# Reshaping a nanobody against Bifidobacterium RecX

Let's begin with the surface our binder covers. It belongs to the regulatory protein RecX from Bifidobacterium, and it is mostly helical, with small side chains lying among charged, polar and hydrophobic ones. The binder is a nanobody, a single antibody domain that presents the loops CDR1, CDR2 and CDR3 on a supporting framework.

Here is the target: MISAEDFLKSNPIRLPETGEPEPGAPAQDGDGDSSDQGNRIDSQERGRTRFKRKGRRAYPVHQPKAGGFGASDMAAKEVRPDADSVDACREAALTLLDASARSSGTLAQRLSNKGFTGPTIEQVITRLTQLGLLDDRRYAQDLLRSCLHRTMGERGALNEMTRKGLDRSLSEDVIARAAEEGLFVDSAYELGRKVAKRTEGLAPDVRRRRLWGAGSRKGHNPSLLIQVANDLLADSDTDV

And here is the starting nanobody: EVQLVESGGGLVQAGGSLRLSCVASGITVDNIFRAWYRQPPGNERDWVATILSSFEIYADSVKGRFTVSRDNAKNTLYLQMNSLEPEDTATYYCWDTQRKIWGQGTLVTVSS

A model of the two together, with the target as the first chain:
């Protein structure tokens, strides 16, 4: 069975990074995809519960009337004079892509934030996809390799793809193919080996809790984490 | 061959809601770039909203009131229109940017 580390060795990746220059990834096969990147990046993840506090005993003192501060993206975006210029939008798009690889969804959001109109953005992104300078499937596959290198699980990889503006259907397809190849099982065992090494000498229940915490943060399947713990951290049999 | 067919238009009172559909036939692609446009009576066609891959963008006049979405399994693009105003009265069209194809349009009338 090939580990996630061996898989990454055979399939080098180009990672998008926050901010600073990322390796460009022009690719053919451009089929753009769509997804909601706007302000819903975490909307699927409604942390749950919060206690409602009817009594005002707690700390409402820190609840100034929040309505006063104009929201994060102030209701009015600035309108640029060249909002309909395809040439200006294309130059902005190429500058963004030169700085880092991006999904078409993230690129569209950035161009919208710069004040370009939807029709202008559509035309530019359509053309860049036809030229192979945008390729969301290739970007998703590269992002997945990065996720596996960081020993992430299926949910972790899906969350990362959503955060990076990838279409949900495309993301699920890329992840499903990797799951069929056993890559997330390999990723979980790689995490387990790292935890086992760093928790040598600790009590068995502490080692299991450390693996559970790390694996949950990385989005691994809970049943798989239990299996990994049983295989790699069960060393307290005195009779065997 | 590709066709876009809009439906769901009609008469609605101001403040009401309506949901438009645009069904694409002749293609089955997951990542169709599609947009909604509208043509008010006696005026030119105006852009309303676009869905690209993972991104939605709206004209300022409808932002916060309209929501575009899609169902890839049904090859359908939706426009949910809330808090409708008489100025929203128009024929609404679906547009496929890659193929440069319009639908036939569906009329929305918002009465005061």
């Amino acid at each position: 069975m090939i580990s996630a580390e061996d898989f990454l060795k055979s399939n080098p990746i180009r990672l998008p990074e926050t901010g600073e220059p990322e390796p460009g990834a022009p690719a053919q096969d451009g089929d753009g995809d769509s997804s909601d990147q706007g302000n819903r990046i975490d909307s699927q993840e409604r942390g749950r519960t919060r206690f409602k506090r009817k009594g005002r005993r707690a700390y409402p003192v820190h609840q100034p009337k929040a309505g006063g501060f104009g929201a994060s993206d102030m209701a009015a975006k600035e309108v640029r004079p060249d909002a309909d210029s395809v040439d200006a939008c294309r130059e902005a798009a190429l500058t963004l892509l030169d700085a880092s690889a991006r999904s078409s969804g993230t690129l569209a959001q950035r161009l919208s934030n710069k004040g370009f109109t939807g029709p202008t953005i559509e035309q530019v992104i359509t053309r860049l996809t036809q030229l192979g300078l945008l390729d969301d499937r290739r970007y998703a596959q590269d992002l997945l390799r990065s996720c596996l290198h960081r020993t992430m699980g299926e949910r972790g990889a899906l969350n990362e793809m959503t955060r990076k503006g990838l279409d949900r259907s495309l993301s699920e397809d890329v992840i499903a193919r990797a799951a069929e190849e056993g890559l997330f099982v390999d990723s979980a065992y790689e995490l387990g080996r790292k935890v086992a090494k760093r928790t040598e000498g600790l009590a068995p229940d502490v080692r299991r809790r450390r693996l559970w915490g790390a694996g949950s943060r990385k989005g691994h399947n809970p049943s798989l984490l239990i299996q990994v713990a049983n295989d790699l951290l069960a060393d307290s049999d005195t009779d065997v | 061959e590709v066709q876009l067919v809009e439906s769901g238009g009609g008469l609605v009172q101001a403040g009401g809601s309506l949901r438009l559909s645009c069904v694409a036939s002749g293609i089955t692609v997951d990542n169709i770039f599609r947009a909604w446009y509208r043509q008010p009576p006696g005026n030119e066609r105006d852009w309303v909203a676009t869905i690209l891959s993972s991104f939605e963008i709206y004209a300022d006049s409808v932002k916060g009131r309209f929501t575009v979405s899609r169902d890839n399994a049904k090859n359908t693009l939706y426009l949910q229109m809330n808090s409708l105003e008489p100025e929203d009265t128009a024929t609404y069209y679906c547009w496929d940017t890659q193929r440069k194809i319009w639908g036939q349009g569906t009329l929305v009338t918002v009465s005061s």

Residues are numbered sequentially along each chain, not by an antibody convention. Every structure and binding outcome you will meet is a computer prediction, not a measurement.

At the outset, the binder's Phe33 rests against the target's Ile125, while its Thr50 and Thr97 hydrogen-bond to the target's Glu122. The binder's Phe55 covers Ala108, Gln109 and Ser112, and its Trp47 and Ile57 meet the target near Gly118. Each round mutates the best design so far, which I'll call the template, and is judged against it.

## Round 1: Thr97→Ser

Consider Thr97→Ser in CDR3, where the threonine lies against the target's Glu122 and hydrogen-bonds to it. Relative to the template, predicted affinity is raised, so we carry the serine forward.

The serine still touches Glu122, but its hydrogen bond goes to the target's Thr126. As the pose shifts, the binder's Asn31 bonds to Asp136 and its Trp95 to Glu122, while its Thr50 lets go of Glu122. Shedding a methyl group may give the hydroxyl room to find a better partner.

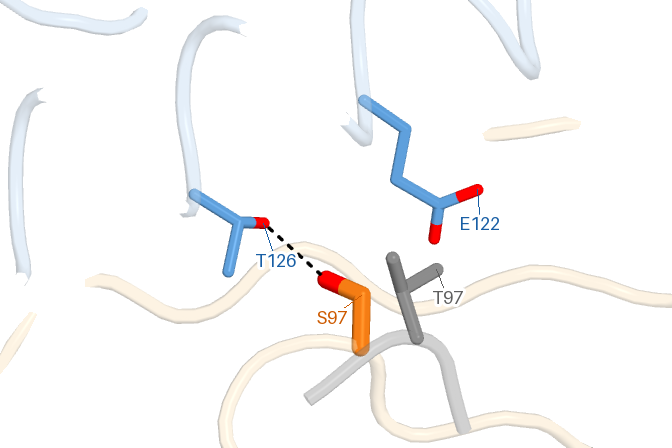
Thr97→Ser beside Glu122 and Thr126, with the old side chain in gray, the new one in orange and target residues in blue. The close-ups each come from a single predicted structure, whose polar contacts are dashed; some don't hold up in repeat predictions, and the text doesn't count them.

## Round 2: Ser97→Leu

Now that serine, which touches the target's Glu122 and bonds to Thr126, becomes leucine. After this mutation, the binder is predicted to hold on far more loosely than the template does, and the serine stays.

No reliable pose emerges, so we have no new contacts to read. Leucine is bulkier and has no hydroxyl, which plausibly makes it a poor match for these polar neighbors.

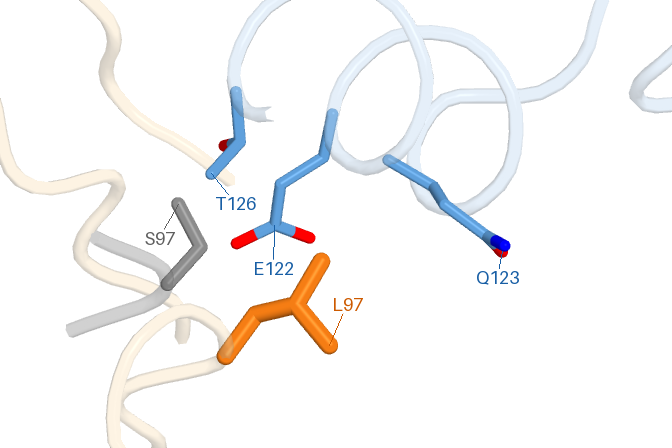
Ser97→Leu with the target's Glu122, Gln123 and Thr126.

## Round 3: Phe33→Pro and Ser54→Asn

Here two mutations arrive together. In CDR1, Phe33 lies against the target's Ile121, Glu122 and Ile125; in CDR2, Ser54 only grazes the target's Gly67 and Gly165. Their joint effect on predicted binding is positive, and both enter the template.

Pro33 keeps just the Glu122 contact. Asn54 settles against the target's Gly165 and hydrogen-bonds to the backbone of Thr162. The pose shifts, bringing the binder's Leu52 onto Ala108 and Ile125 and its Thr50 back against Glu122. Removing the ring may let Leu52 move in, and asparagine reaches farther than serine, but this round cannot divide the credit.

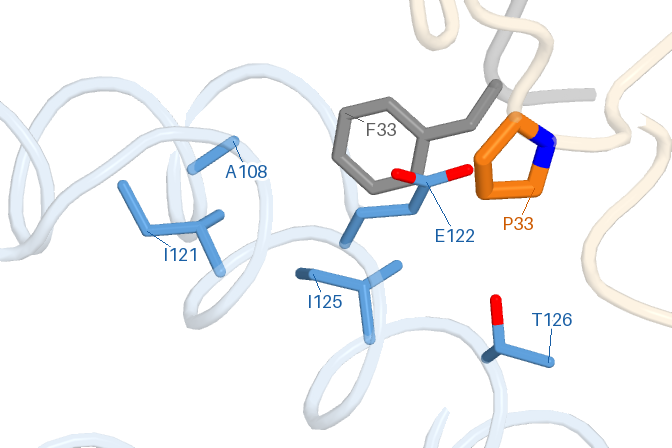
Phe33→Pro with the target's Ala108, Ile121, Glu122, Ile125 and Thr126.

## Round 4: Ala35→Arg

Take Ala35→Arg in CDR1, where the alanine makes only glancing contact with the target's Glu122. Predicted affinity drops far below the template's, so we keep alanine.

You might expect arginine to pair with that glutamate, but the variant has no dependable pose. My inference is that so long a side chain doesn't fit here, whatever its charge.

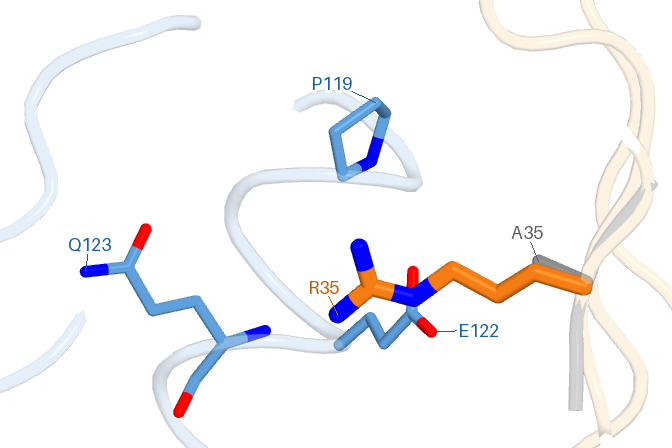
Ala35→Arg laid onto the earlier design's pose, with the target's Pro119, Glu122 and Gln123.

## Round 5: Ser97→Leu with Pro33 and Asn54 present

We return to Ser97→Leu on the updated template, where the serine touches the target's Glu122 and Thr126 and bonds to the latter. With leucine, the modelled hold is looser than the template's, and serine remains.

This time we can inspect a pose. Leucine contacts Glu122, Gln123 and Thr126 but cannot supply the hydrogen bond. The binder shifts, and although its Leu52 picks up Ile121 and Glu122, its Arg70 loses a salt bridge to the target's Asp167 and its Trp95 loses the bond to Glu122. The added contact apparently does not repay the lost polar interactions.

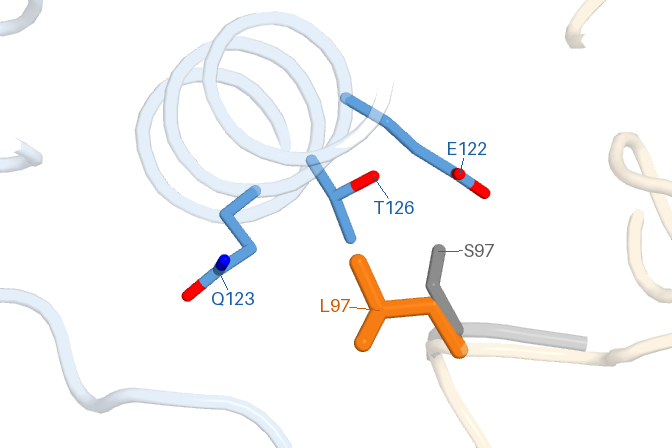
Ser97→Leu with the old binder laid onto the new pose, near the target's Glu122, Gln123 and Thr126.

## Round 6: Ser53→Tyr and Phe55→Asn

Both of these mutations sit in CDR2. Ser53 hydrogen-bonds to the target's Ser104 and Asp136, and Phe55 spreads across Ala108, Gln109 and Ser112. The computed effect on binding is strongly negative, and neither is kept.

The prediction offers no trustworthy pose. Tyrosine could crowd the space the serine occupied, or asparagine could be a poor substitute for a broad nonpolar ring. Either might be enough.

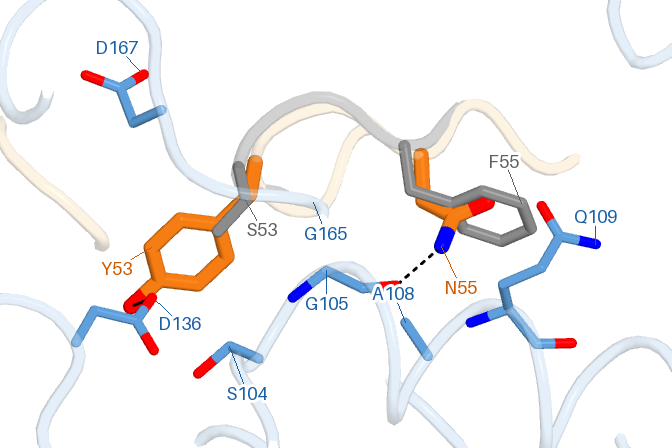
Ser53→Tyr and Phe55→Asn with target residues including Ser104, Ala108, Gln109 and Asp136.

## Round 7: Phe55→Ala

Now consider Phe55→Ala by itself, removing the ring that covers the target's Ala108, Gln109 and Ser112. Against the template, predicted affinity is sharply lowered, so phenylalanine stays.

Alanine reaches only the target's Gly105. The pose shifts, the binder's Arg70 and Asn72 lose their interactions with Asp167, and Asn72 also leaves Ser169. Small residues on a helix leave room for a flat ring to lie close, and this ring seems to help seat the whole nanobody.

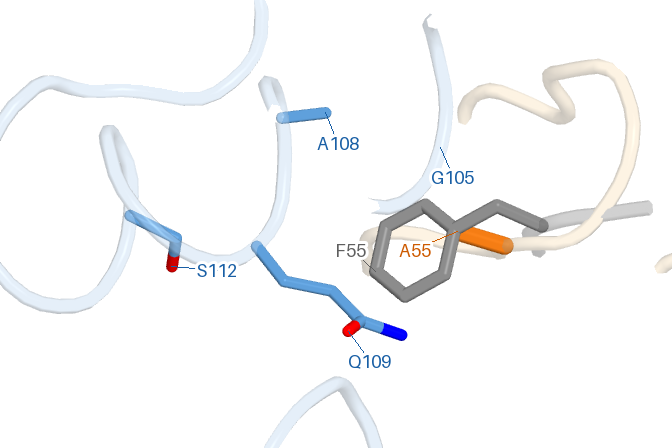
Phe55→Ala with the target's Gly105, Ala108, Gln109 and Ser112.

## Round 8: Asn54→Ile

The binder's Asn54 touches the target's Gly165 and bonds to the backbone of Thr162. After Asn54→Ile, the binder is expected to hold on about as tightly as the template, which stays as it is.

Isoleucine keeps the Gly165 contact without the hydrogen bond. In a shifted pose, the binder's Asn31, Pro33 and Leu52 gain contact with Asp136, Ile125 and Gly105 respectively, while Thr50 leaves Glu122 and Leu52 leaves Ala108. The bond looks dispensable, perhaps because the rearranged contacts compensate.

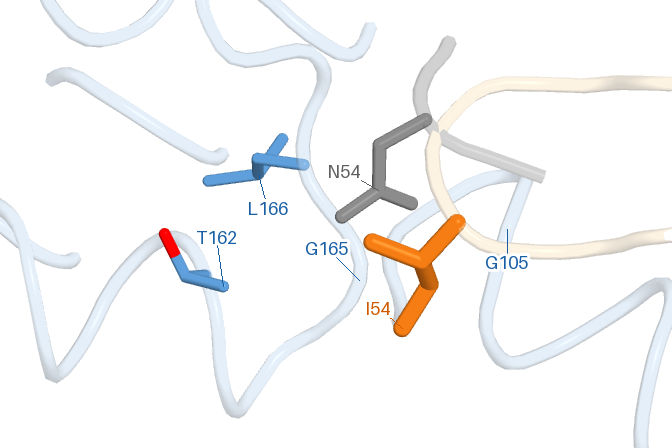
Asn54→Ile with the target's Gly105, Thr162, Gly165 and Leu166.

## Round 9: Ser97→Ala

Ser97→Ala removes just the hydroxyl from a residue that touches the target's Glu122 and bonds to Thr126. The effect on predicted binding is negative, and we retain serine.

Alanine still meets Glu122 but loses Thr126 altogether, while the binder's Pro33 gains contact with Ile125. Put this beside threonine and leucine, and the likely requirement is a side chain that is both compact and able to bond to Thr126.

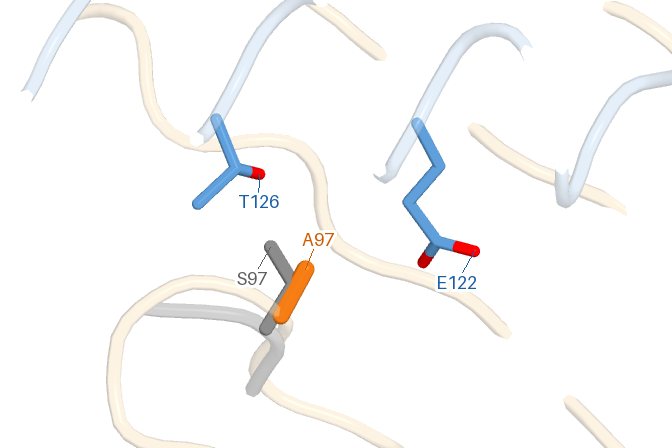
Ser97→Ala with the target's Glu122 and Thr126.

## Round 10: Ser53→Gly

Next, consider Ser53→Gly in CDR2, where the serine hydrogen-bonds to the target's Ser104 and Asp136. Predicted affinity rises far above the template's, and glycine is carried forward.

Gly53 bonds to Ser104 through its backbone, and its neighbor Asn54 forms a backbone-to-backbone hydrogen bond with the target's Gly165. The binder's Asp30 gains a salt bridge to Arg137, and its Thr50 bonds to Glu122 again as Trp95 lets go. Glycine has no side chain and permits unusual backbone angles, so it probably lets this loop nestle closer to the target.

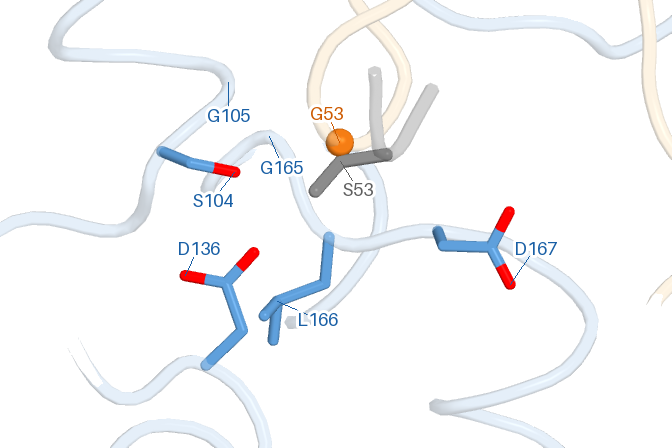
Ser53→Gly with the target's Ser104, Gly105, Asp136, Gly165, Leu166 and Asp167.

## Round 11: Asp30→Ile

In CDR1, Asp30 now has that salt bridge to the target's Arg137. After Asp30→Ile, the predicted hold is about as tight as the template's, and we leave aspartate in place.

The pose shifts, and isoleucine merely brushes the target's Arg137 and Leu170. The bridge seems to contribute little, as often happens when charges are exposed to water.

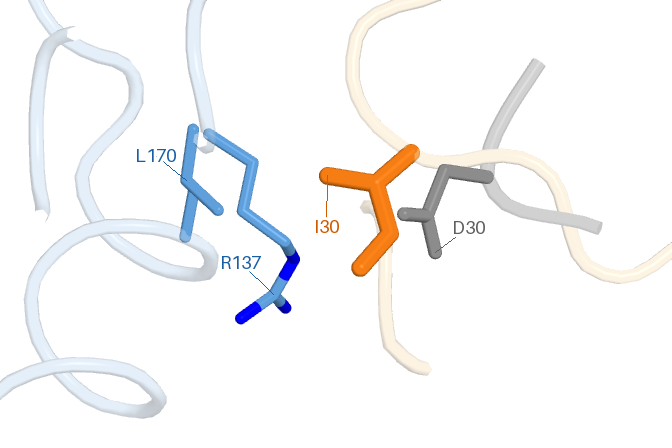
Asp30→Ile with the target's Arg137 and Leu170.

## Round 12: Leu52→Met and Gly53→Pro

These mutations are neighbors in CDR2. Leu52 rests against the target's Ala108, Ile121, Glu122 and Ile125, and Gly53 has its backbone bond to Ser104. Together their effect on modelled binding is strongly negative, so the template stands.

The binder adopts a different pose. Methionine keeps only Glu122 and Ile125, and proline makes no lasting contact. Proline restricts the backbone and lacks an amide hydrogen, so it may undo what glycine allowed, but methionine could share the blame.

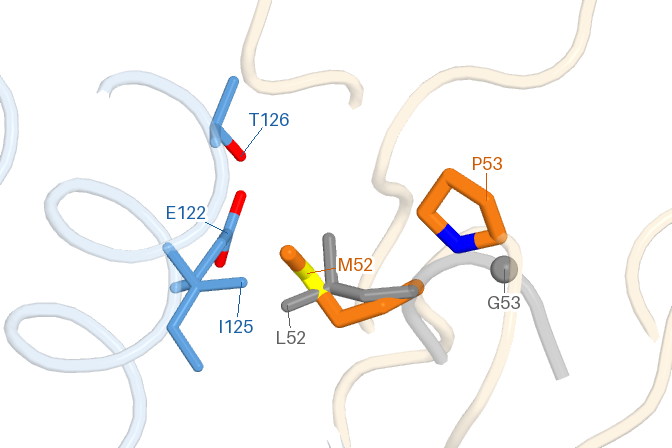
Leu52→Met and Gly53→Pro with the old binder laid onto the new pose, near the target's Glu122, Ile125 and Thr126.

## Round 13: Tyr58→Val

Take Tyr58→Val, at a CDR2 position with no persistent target contact. Relative to the template, predicted affinity is essentially unchanged, and tyrosine stays.

Valine makes no lasting contact either, which suggests that this side chain lies outside the working interface.

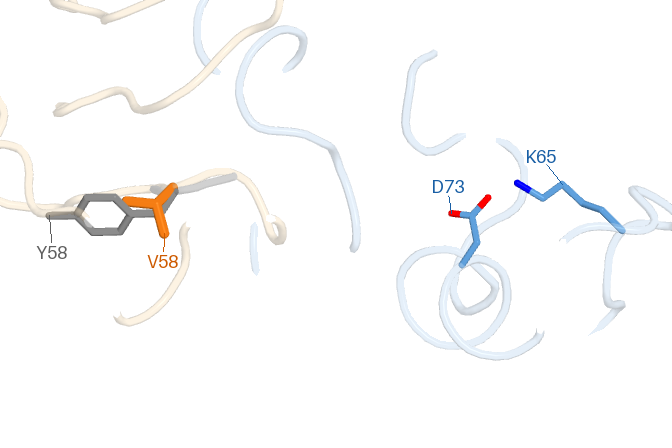
Tyr58→Val with the target's Lys65 and Asp73.

## Round 14: Asp30→Ser

We revisit the binder's Asp30, still paired with the target's Arg137. After Asp30→Ser, the binder is predicted to hold on about as tightly as the template, so aspartate remains.

The pose shifts, and serine has no consistent partner. Since isoleucine is tolerated too, this salt bridge is unlikely to explain the gain from Gly53.

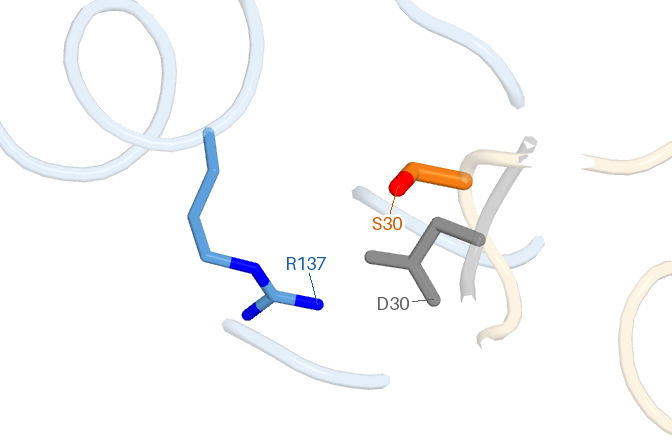
Asp30→Ser with the target's Arg137.

## What this target wants from a binder

The best design overall is the round 10 template, carrying Phe33→Pro, Ser53→Gly, Ser54→Asn and Thr97→Ser. It is predicted to bind far better than the starting nanobody, and its interface is modelled with confidence.

Here is its sequence: EVQLVESGGGLVQAGGSLRLSCVASGITVDNIPRAWYRQPPGNERDWVATILGNFEIYADSVKGRFTVSRDNAKNTLYLQMNSLEPEDTATYYCWDSQRKIWGQGTLVTVSS

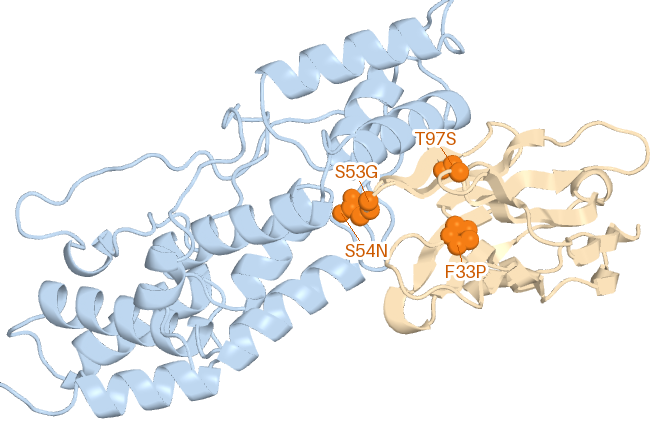
The whole final complex, with the target in pale blue, the binder in pale orange and the side chains that differ from the start as orange spheres.

The predictions favor an interface built around the binder's CDR2. They call for a broad ring at 55, covering the target's helix from Gly105 to Ser112, and for glycine at 53, whose backbone meets Ser104. Between the helices, hydrophobic Leu52 contacts Ala108, Ile121 and Ile125, though neither it nor Pro33 is tested alone. In CDR3, they favor a small hydroxyl side chain at 97, which in the final model bonds to both Glu122 and Thr126.

Around that core, the binder's Thr50 bonds to Glu122, its Trp47 and Ile57 cover the Gly118 area, and its Arg70 and Asn72 engage Asp167; these positions are never mutated. Positions 30, 54 and 58 tolerate the substitutions tried without a predicted gain.

Finally, the predictions argue against stripping the ring from 55, placing arginine at 35, or using leucine or alanine at 97. Tyrosine and proline at 53 are suspect, though each is tried only alongside another mutation. On this surface, they favor a close fit over extra bulk or an extra charge pair.